# Computational notebook: nanobody swaps against a *Nocardia* TY-Chap domain protein

The target was the TY-Chap N-terminal domain-containing protein from *Nocardia*. Residues are numbered sequentially along each chain shown.

Target sequence: MTDWDQFAEGLAQHLATLPTGAVVKIIESDESAEVPRYAQFLQSDTKLFAEVVGDDWLDEDKGAGEAGERLLAEAGWHQPDDAHSGNWWFDSAWPIDSAAYQRLASMVVTGLRDALRVTDLADFYYEAWNGNAGNRKLDLPLLGIPPLD

Starting nanobody sequence: DVQLVESGGGLVQAGGSLRVSCAASGRIDSDYFIGWFRQAPGKEREFVAAIHWVARATYYADSVKGRFTISRDSAKNTVYLQMNSLKPEDTAVYYCAAIRKQLFGVDFSEDNVAYWGQGTQVTVSS

Predicted complex (target, then binder):
Amino acid sequence: MTDWDQFAEGLAQHLATLPTGAVVKIIESDESAEVPRYAQFLQSDTKLFAEVVGDDWLDEDKGAGEAGERLLAEAGWHQPDDAHSGNWWFDSAWPIDSAAYQRLASMVVTGLRDALRVTDLADFYYEAWNGNAGNRKLDLPLLGIPPLD
Amino acid sequence: DVQLVESGGGLVQAGGSLRVSCAASGRIDSDYFIGWFRQAPGKEREFVAAIHWVARATYYADSVKGRFTISRDSAKNTVYLQMNSLKPEDTAVYYCAAIRKQLFGVDFSEDNVAYWGQGTQVTVSS
């Protein structure tokens, strides 16, 4: 069972070293849902784009709801809009310092654990690859969750 | 393969309403939106509206917001476009499209359309 603090620390470290073109997805393994709860990242040459899934994608019982939306907004996530596919979003300049990566990782934990009410990471996995390098897979061992095989 | 079959086009007076339908068959999953493009005579085909195949996410071109509503009946694998307050400028062939979802952002350009329907004519008379 992965501790949320350890997950946040590992995520911050991995985000700080992503190559340009990197995509990272943190995804609930839920065979009953067509769209699972997730967070995702894209590293461009100038920005790190971060998103947490919005309620329009989720079954009503899995969404953040009013209380969760307040938590997401208070954590620093911008409101869902069409430009971000109805997801909560945060664009970070790149590069940024280690404290900024730690804050972003903490925002992700607030989104998943507190707003979306994920109880633990036991059913989560990650996908990571570099779209600028032929979709070569990236290893993120510090997350403490398995990759998609 | 995916097949898309439109129906419900026709002639309607300005200010009136019309609903067009798109029956989808084949393997469609959460990687797709189903939506509508339209092409008026002498103009390029333009995006109108889209709905995600399984989620509630919907999108509209600015020119139709507030007048058109896209919806889905999952039991029938059918997507509907309800067009209200129609104007002569809405006269076009309306095409159903299966549009590949992007990981980040939305891009309803024709470059992301994987499958097209044959089109249905909508004519709005003054």

All structures and binding effects here were computed with a model, and none were measured.

## H52I and F104I

This mutant joined two swaps, His52 to Ile in CDR2 and Phe104 to Ile in CDR3. Its predicted binding was weaker than that of the parent sequence, which at this point was the starting nanobody. Neither sequence gave a trustworthy modelled pose, so no contacts could be compared. Both swaps put an aliphatic side chain where an aromatic ring had been, and losing those rings may have mattered. The pair was tested together, so neither swap can be blamed alone. The parent sequence stayed as it was.

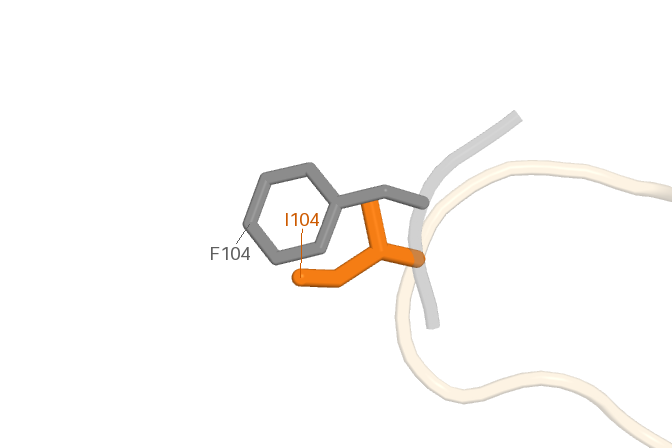
F104I, with the old side chain in gray and the new one in orange; target residues would be blue, but none is close enough to be drawn, and the old binder is laid onto the new pose. Each close-up shows one of several predicted models, with close polar atoms joined by dashes; the text follows the consensus of the predictions, so the two can differ.

## A55V

Ala55, in CDR2, became Val. The mutant ranked lower than the parent sequence in predicted binding. The swap kept the position nonpolar and added a little bulk. With no reliable pose on either side of the change, the contacts could not say why that was unfavorable; one possibility is that the branched side chain was a poor fit. Ala55 was kept.

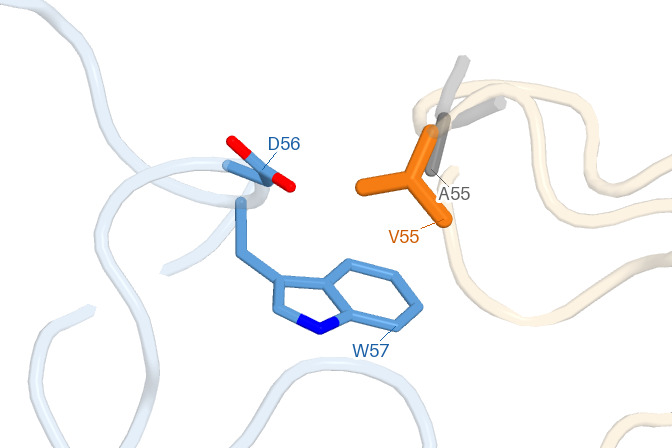
A55V near target residues Asp56 and Trp57, with the old binder laid onto the new pose.

## L103N

Leu103, in CDR3, became Asn, and computed binding went down. This swap traded a greasy side chain for a polar one of similar size. Loss of nonpolar character is a reasonable suspect, but the model placed neither version confidently, so no lost contact can be named. The parent sequence still carried Leu103.

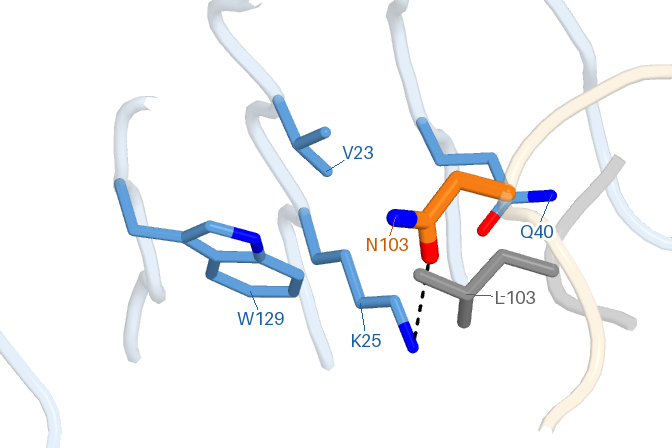
L103N near target residues Val23, Lys25, Gln40 and Trp129.

## A55M

Here Ala55 was replaced again, this time by Met, a longer and more flexible nonpolar residue. Predicted binding was essentially unchanged from the parent sequence. What did change was the model's confidence in the pose: the parent had no dependable one, while in the mutant Met55 lay against the target's Asp56, Trp57 and Ser85. The longer side chain probably gained surface contact, yet that brought no predicted gain in affinity, and the contacts do not explain why. With no improvement, Ala55 was retained.

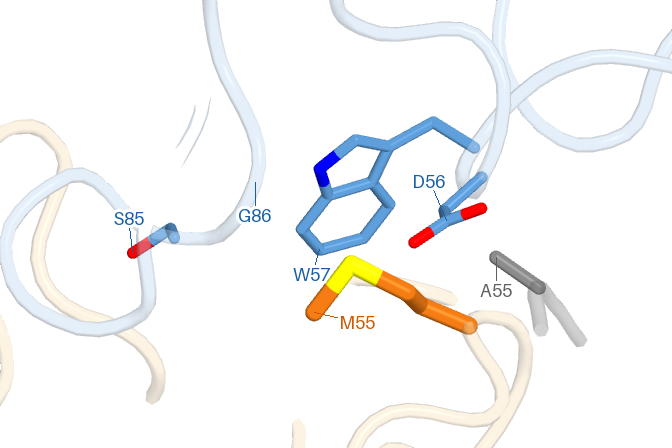
A55M near target residues Asp56, Trp57, Ser85 and Gly86.

## K101T

Lys101, in CDR3, became Thr. The swap was predicted to diminish binding. It removed a positive charge and a long side chain, leaving a short, neutral, polar one. The target carries many acidic residues, so losing the charge may have hurt, although no confident contact was available to test that idea. Lys101 remained in the parent sequence.

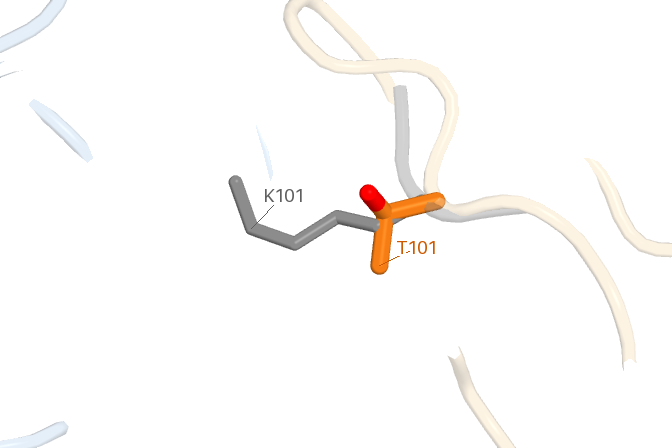
K101T, with no target residue close enough to be drawn and the old binder laid onto the new pose.

## K101A and F104Y

Two CDR3 swaps were combined: Lys101 to Ala, and Phe104 to Tyr. The mutant was expected to have reduced affinity relative to the parent sequence. One swap removed a positive charge; the other kept an aromatic ring but added a polar hydroxyl. Either change could have contributed, and this mutant cannot separate them. Again there was no reliable interface to inspect, and both original residues were kept.

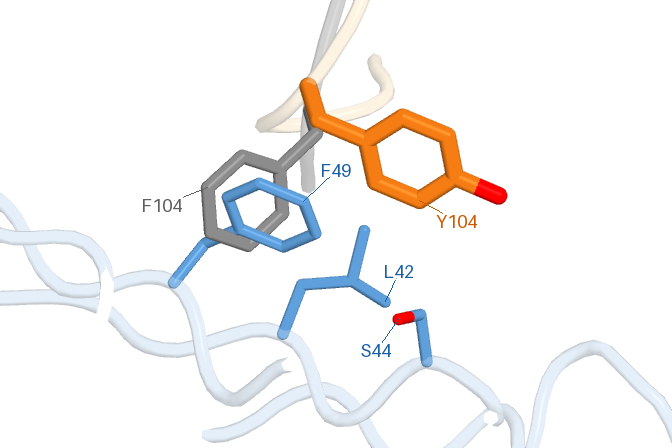
F104Y near target residues Leu42, Ser44 and Phe49, with the old binder laid onto the new pose.

## R56E

Arg56, in CDR2, became Glu, and the mutant ranked lower in predicted binding. This was a full reversal of charge, from positive to negative. Against a target with so many acidic residues, repulsion is a plausible cause. It remains an inference, since neither version had a pose firm enough to show what residue 56 touched. Arg56 stayed.

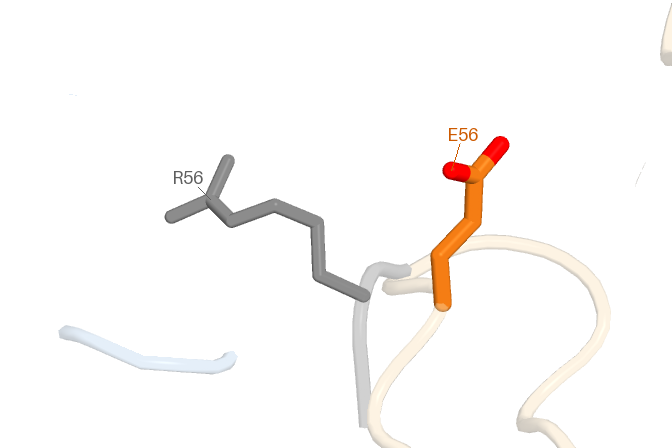
R56E, with no target residue close enough to be drawn and the old binder laid onto the new pose.

## H52F

His52 was changed once more, now to Phe and with no companion swap. Predicted binding was weaker than with the parent sequence. Phe kept an aromatic ring, so aromaticity alone did not satisfy this position. Its ring is larger and lacks histidine's polar nitrogens, and either difference might matter. The modelled contacts were too uncertain to decide, and His52 was retained.

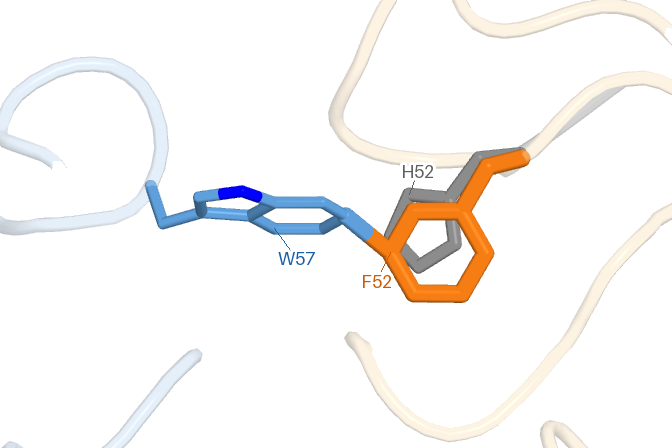
H52F near target residue Trp57, with the old binder laid onto the new pose.

## A57G and F104Q

This mutant paired Ala57 to Gly in CDR2 with Phe104 to Gln in CDR3. Computed binding went down. The first swap removed a small nonpolar side chain, and the second replaced an aromatic ring with a polar amide. Losing nonpolar surface at both places is a sensible explanation, but the two effects were not isolated and no confident contacts were available. The parent sequence did not change.

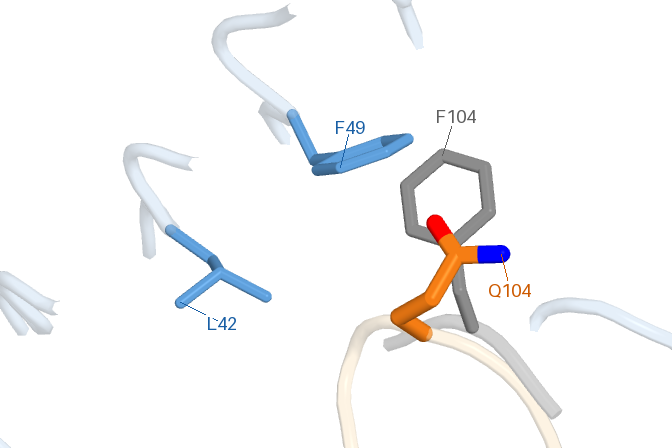
F104Q near target residues Leu42 and Phe49, with the old binder laid onto the new pose.

## R56P and Y59D

Two CDR2 residues changed together: Arg56 became Pro, and Tyr59 became Asp. The pair was predicted to diminish binding. Between them, the swaps removed a positive charge and added a negative one, an unpromising shift against an acidic target. The model offered no dependable pose before or after, and the shares of the two swaps remain unknown. Arg56 and Tyr59 both stayed.

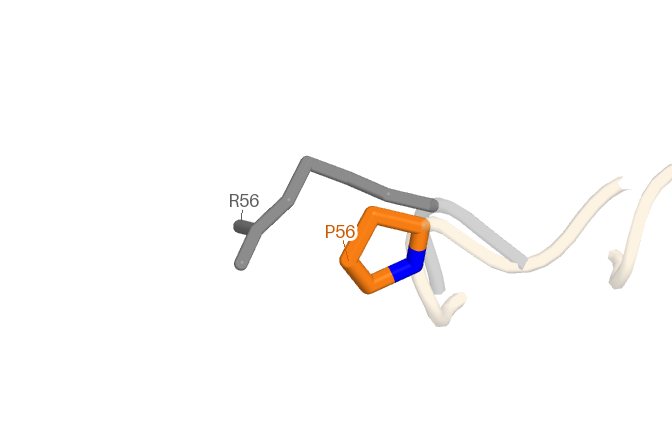
R56P, with no target residue close enough to be drawn and the old binder laid onto the new pose.

## F33Y and Y59F

Phe33, in CDR1, became Tyr, while Tyr59, in CDR2, became Phe. Predicted binding was stronger, and this mutant became the new parent sequence. It also had a confident pose, which the old parent lacked. In it, Tyr33 rested against the target's Trp57, and Phe59 sat beside Asp82 and Ser85. One swap gained a hydroxyl and the other lost one, with both rings kept. Aromatic contact with Trp57 may have helped, but the old residues' contacts were unknown and the swaps came together, so neither earns the credit alone.

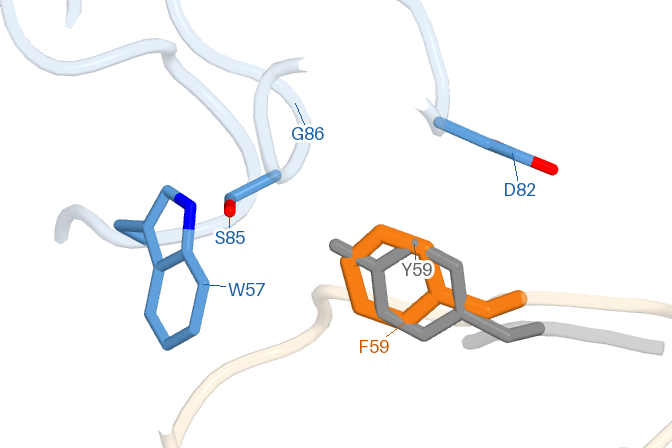
Y59F near target residues Trp57, Asp82, Ser85 and Gly86.

## Y33S and V106T

Starting from the new parent, this mutant changed Tyr33 to Ser in CDR1 and Val106 to Thr in CDR3. It ranked far lower in predicted binding. In the parent sequence, Tyr33 lay against the target's Trp57 and Val106 against Ser85; in the mutant, the confident pose disappeared, and both contacts went with it. Replacing a large aromatic side chain with a tiny polar one probably cost contact surface, though the milder Val-to-Thr change may have contributed too. Tyr33 and Val106 were kept.

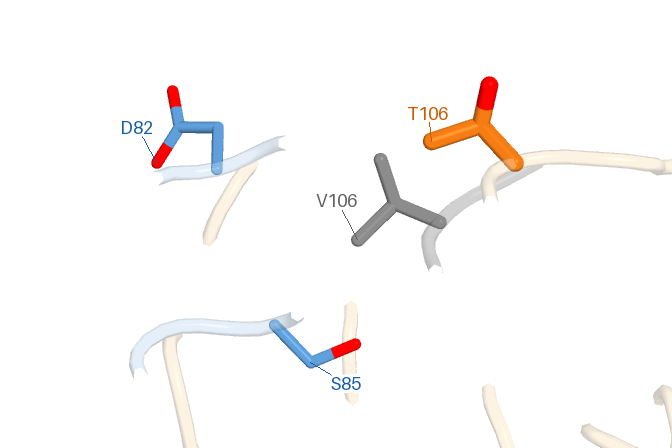
V106T near target residues Asp82 and Ser85.

## D29N and L103T

Asp29, in CDR1, became Asn, and Leu103, in CDR3, became Thr. The mutant ranked higher than the parent sequence in predicted binding and replaced it. The contacts do not explain the gain. Residue 29 had no lasting contact with the target before or after. Leu103 had touched the target's Lys25 and Trp129, and its backbone had hydrogen-bonded to Gln40; Thr103 kept the Lys25 contact and the backbone bond but lost Trp129. Removing Asp29's negative charge might have eased long-range repulsion from an acidic target, but the pair was never split.

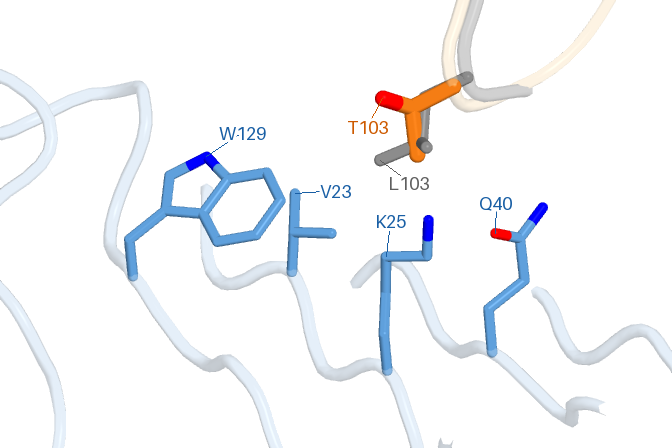
L103T near target residues Val23, Lys25, Gln40 and Trp129.

## A57P

Ala57, in CDR2, became Pro, tested alone. The swap was predicted to boost binding by a large margin, and Pro57 was carried forward. Before it, Ala57 touched the target's Trp57 and shared a backbone-to-backbone hydrogen bond with Asp56. Afterward that bond was gone, but Pro57 lay against both Asp56 and Trp57. A salt bridge between the binder's Lys65 and the target's Asp82 was also lost. Proline's larger nonpolar side chain probably offered more contact surface, although the contacts alone do not account for so large a gain.

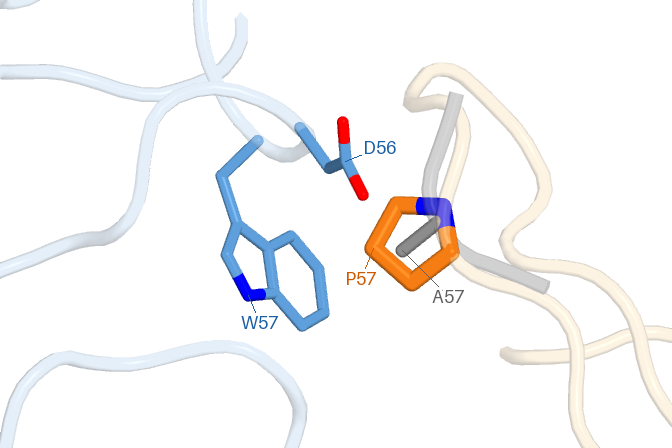
A57P near target residues Asp56 and Trp57.

## F104Y

Phe104, in CDR3, became Tyr, this time without a companion swap. Predicted binding was far weaker than with the parent sequence. Phe104 had been nestled among the target's Gln40, Phe41, Leu42, Phe49 and Glu51; the mutant had no trustworthy pose, so none of those contacts could be confirmed. The added hydroxyl was probably unwelcome in a largely nonpolar setting. Phe104 was kept.

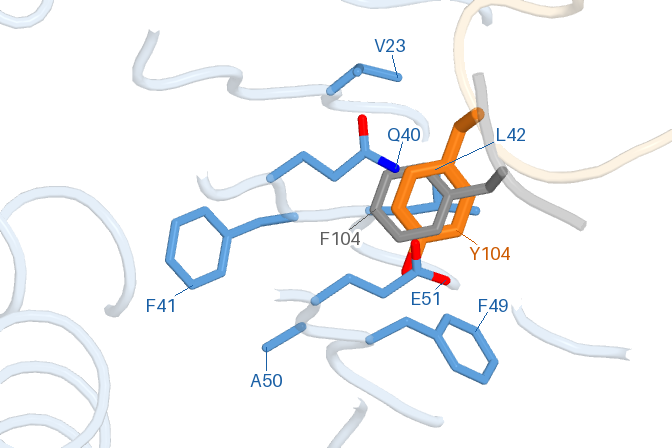
F104Y near target residues Val23, Gln40, Phe41, Leu42, Phe49, Ala50 and Glu51.

## The final design

The overall best was the A57P mutant, which also carried D29N, F33Y, Y59F and L103T. Its predicted binding was far stronger than that of the starting nanobody, and its modelled interface was confident.

Final nanobody sequence: DVQLVESGGGLVQAGGSLRVSCAASGRINSDYYIGWFRQAPGKEREFVAAIHWVARPTFYADSVKGRFTISRDSAKNTVYLQMNSLKPEDTAVYYCAAIRKQTFGVDFSEDNVAYWGQGTQVTVSS

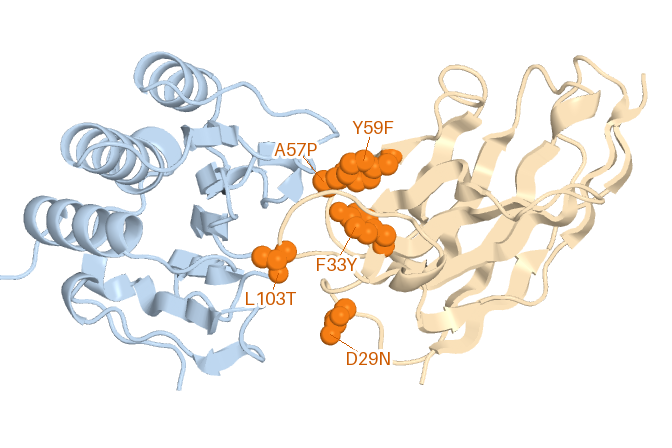
The whole final complex, with the target in pale blue, the binder in pale orange, and the side chains that differ from the start as orange spheres.

## What this target wants from a binder

The predictions favor a binder that surrounds the target's Trp57. In the final model, Tyr33, His52, Ala55, Pro57 and Lys101 all touched it. Position 33 did well with an aromatic residue, while Ser appeared only in a mutant that fared much worse. His52 outranked Phe, and also Ile in a paired test. At position 55, Ala outranked Val and matched Met, so extra bulk brought no predicted benefit. Pro was clearly favored over Ala at position 57.

Phe104 is the residue to protect. It filled a mostly nonpolar patch, and Tyr alone was predicted to be costly; Ile and Gln also ranked lower, though alongside other swaps.

Positive charge appears useful at positions 56 and 101. Arg56 formed a salt bridge with the target's Asp56, and its side chain hydrogen-bonded to the backbone of Asp55 and Leu58. Glu was unfavorable there, as was Thr at position 101.

Phe59 beside Asp82 and Ser85, and Val106 beside Ser85, are worth keeping, though their swaps were tested only in pairs. At position 103, Asn was unfavorable, whereas Thr appeared in an improved pair and its backbone held Gln40. The predictions advise against adding negative charge in CDR2 or polar groups at position 104.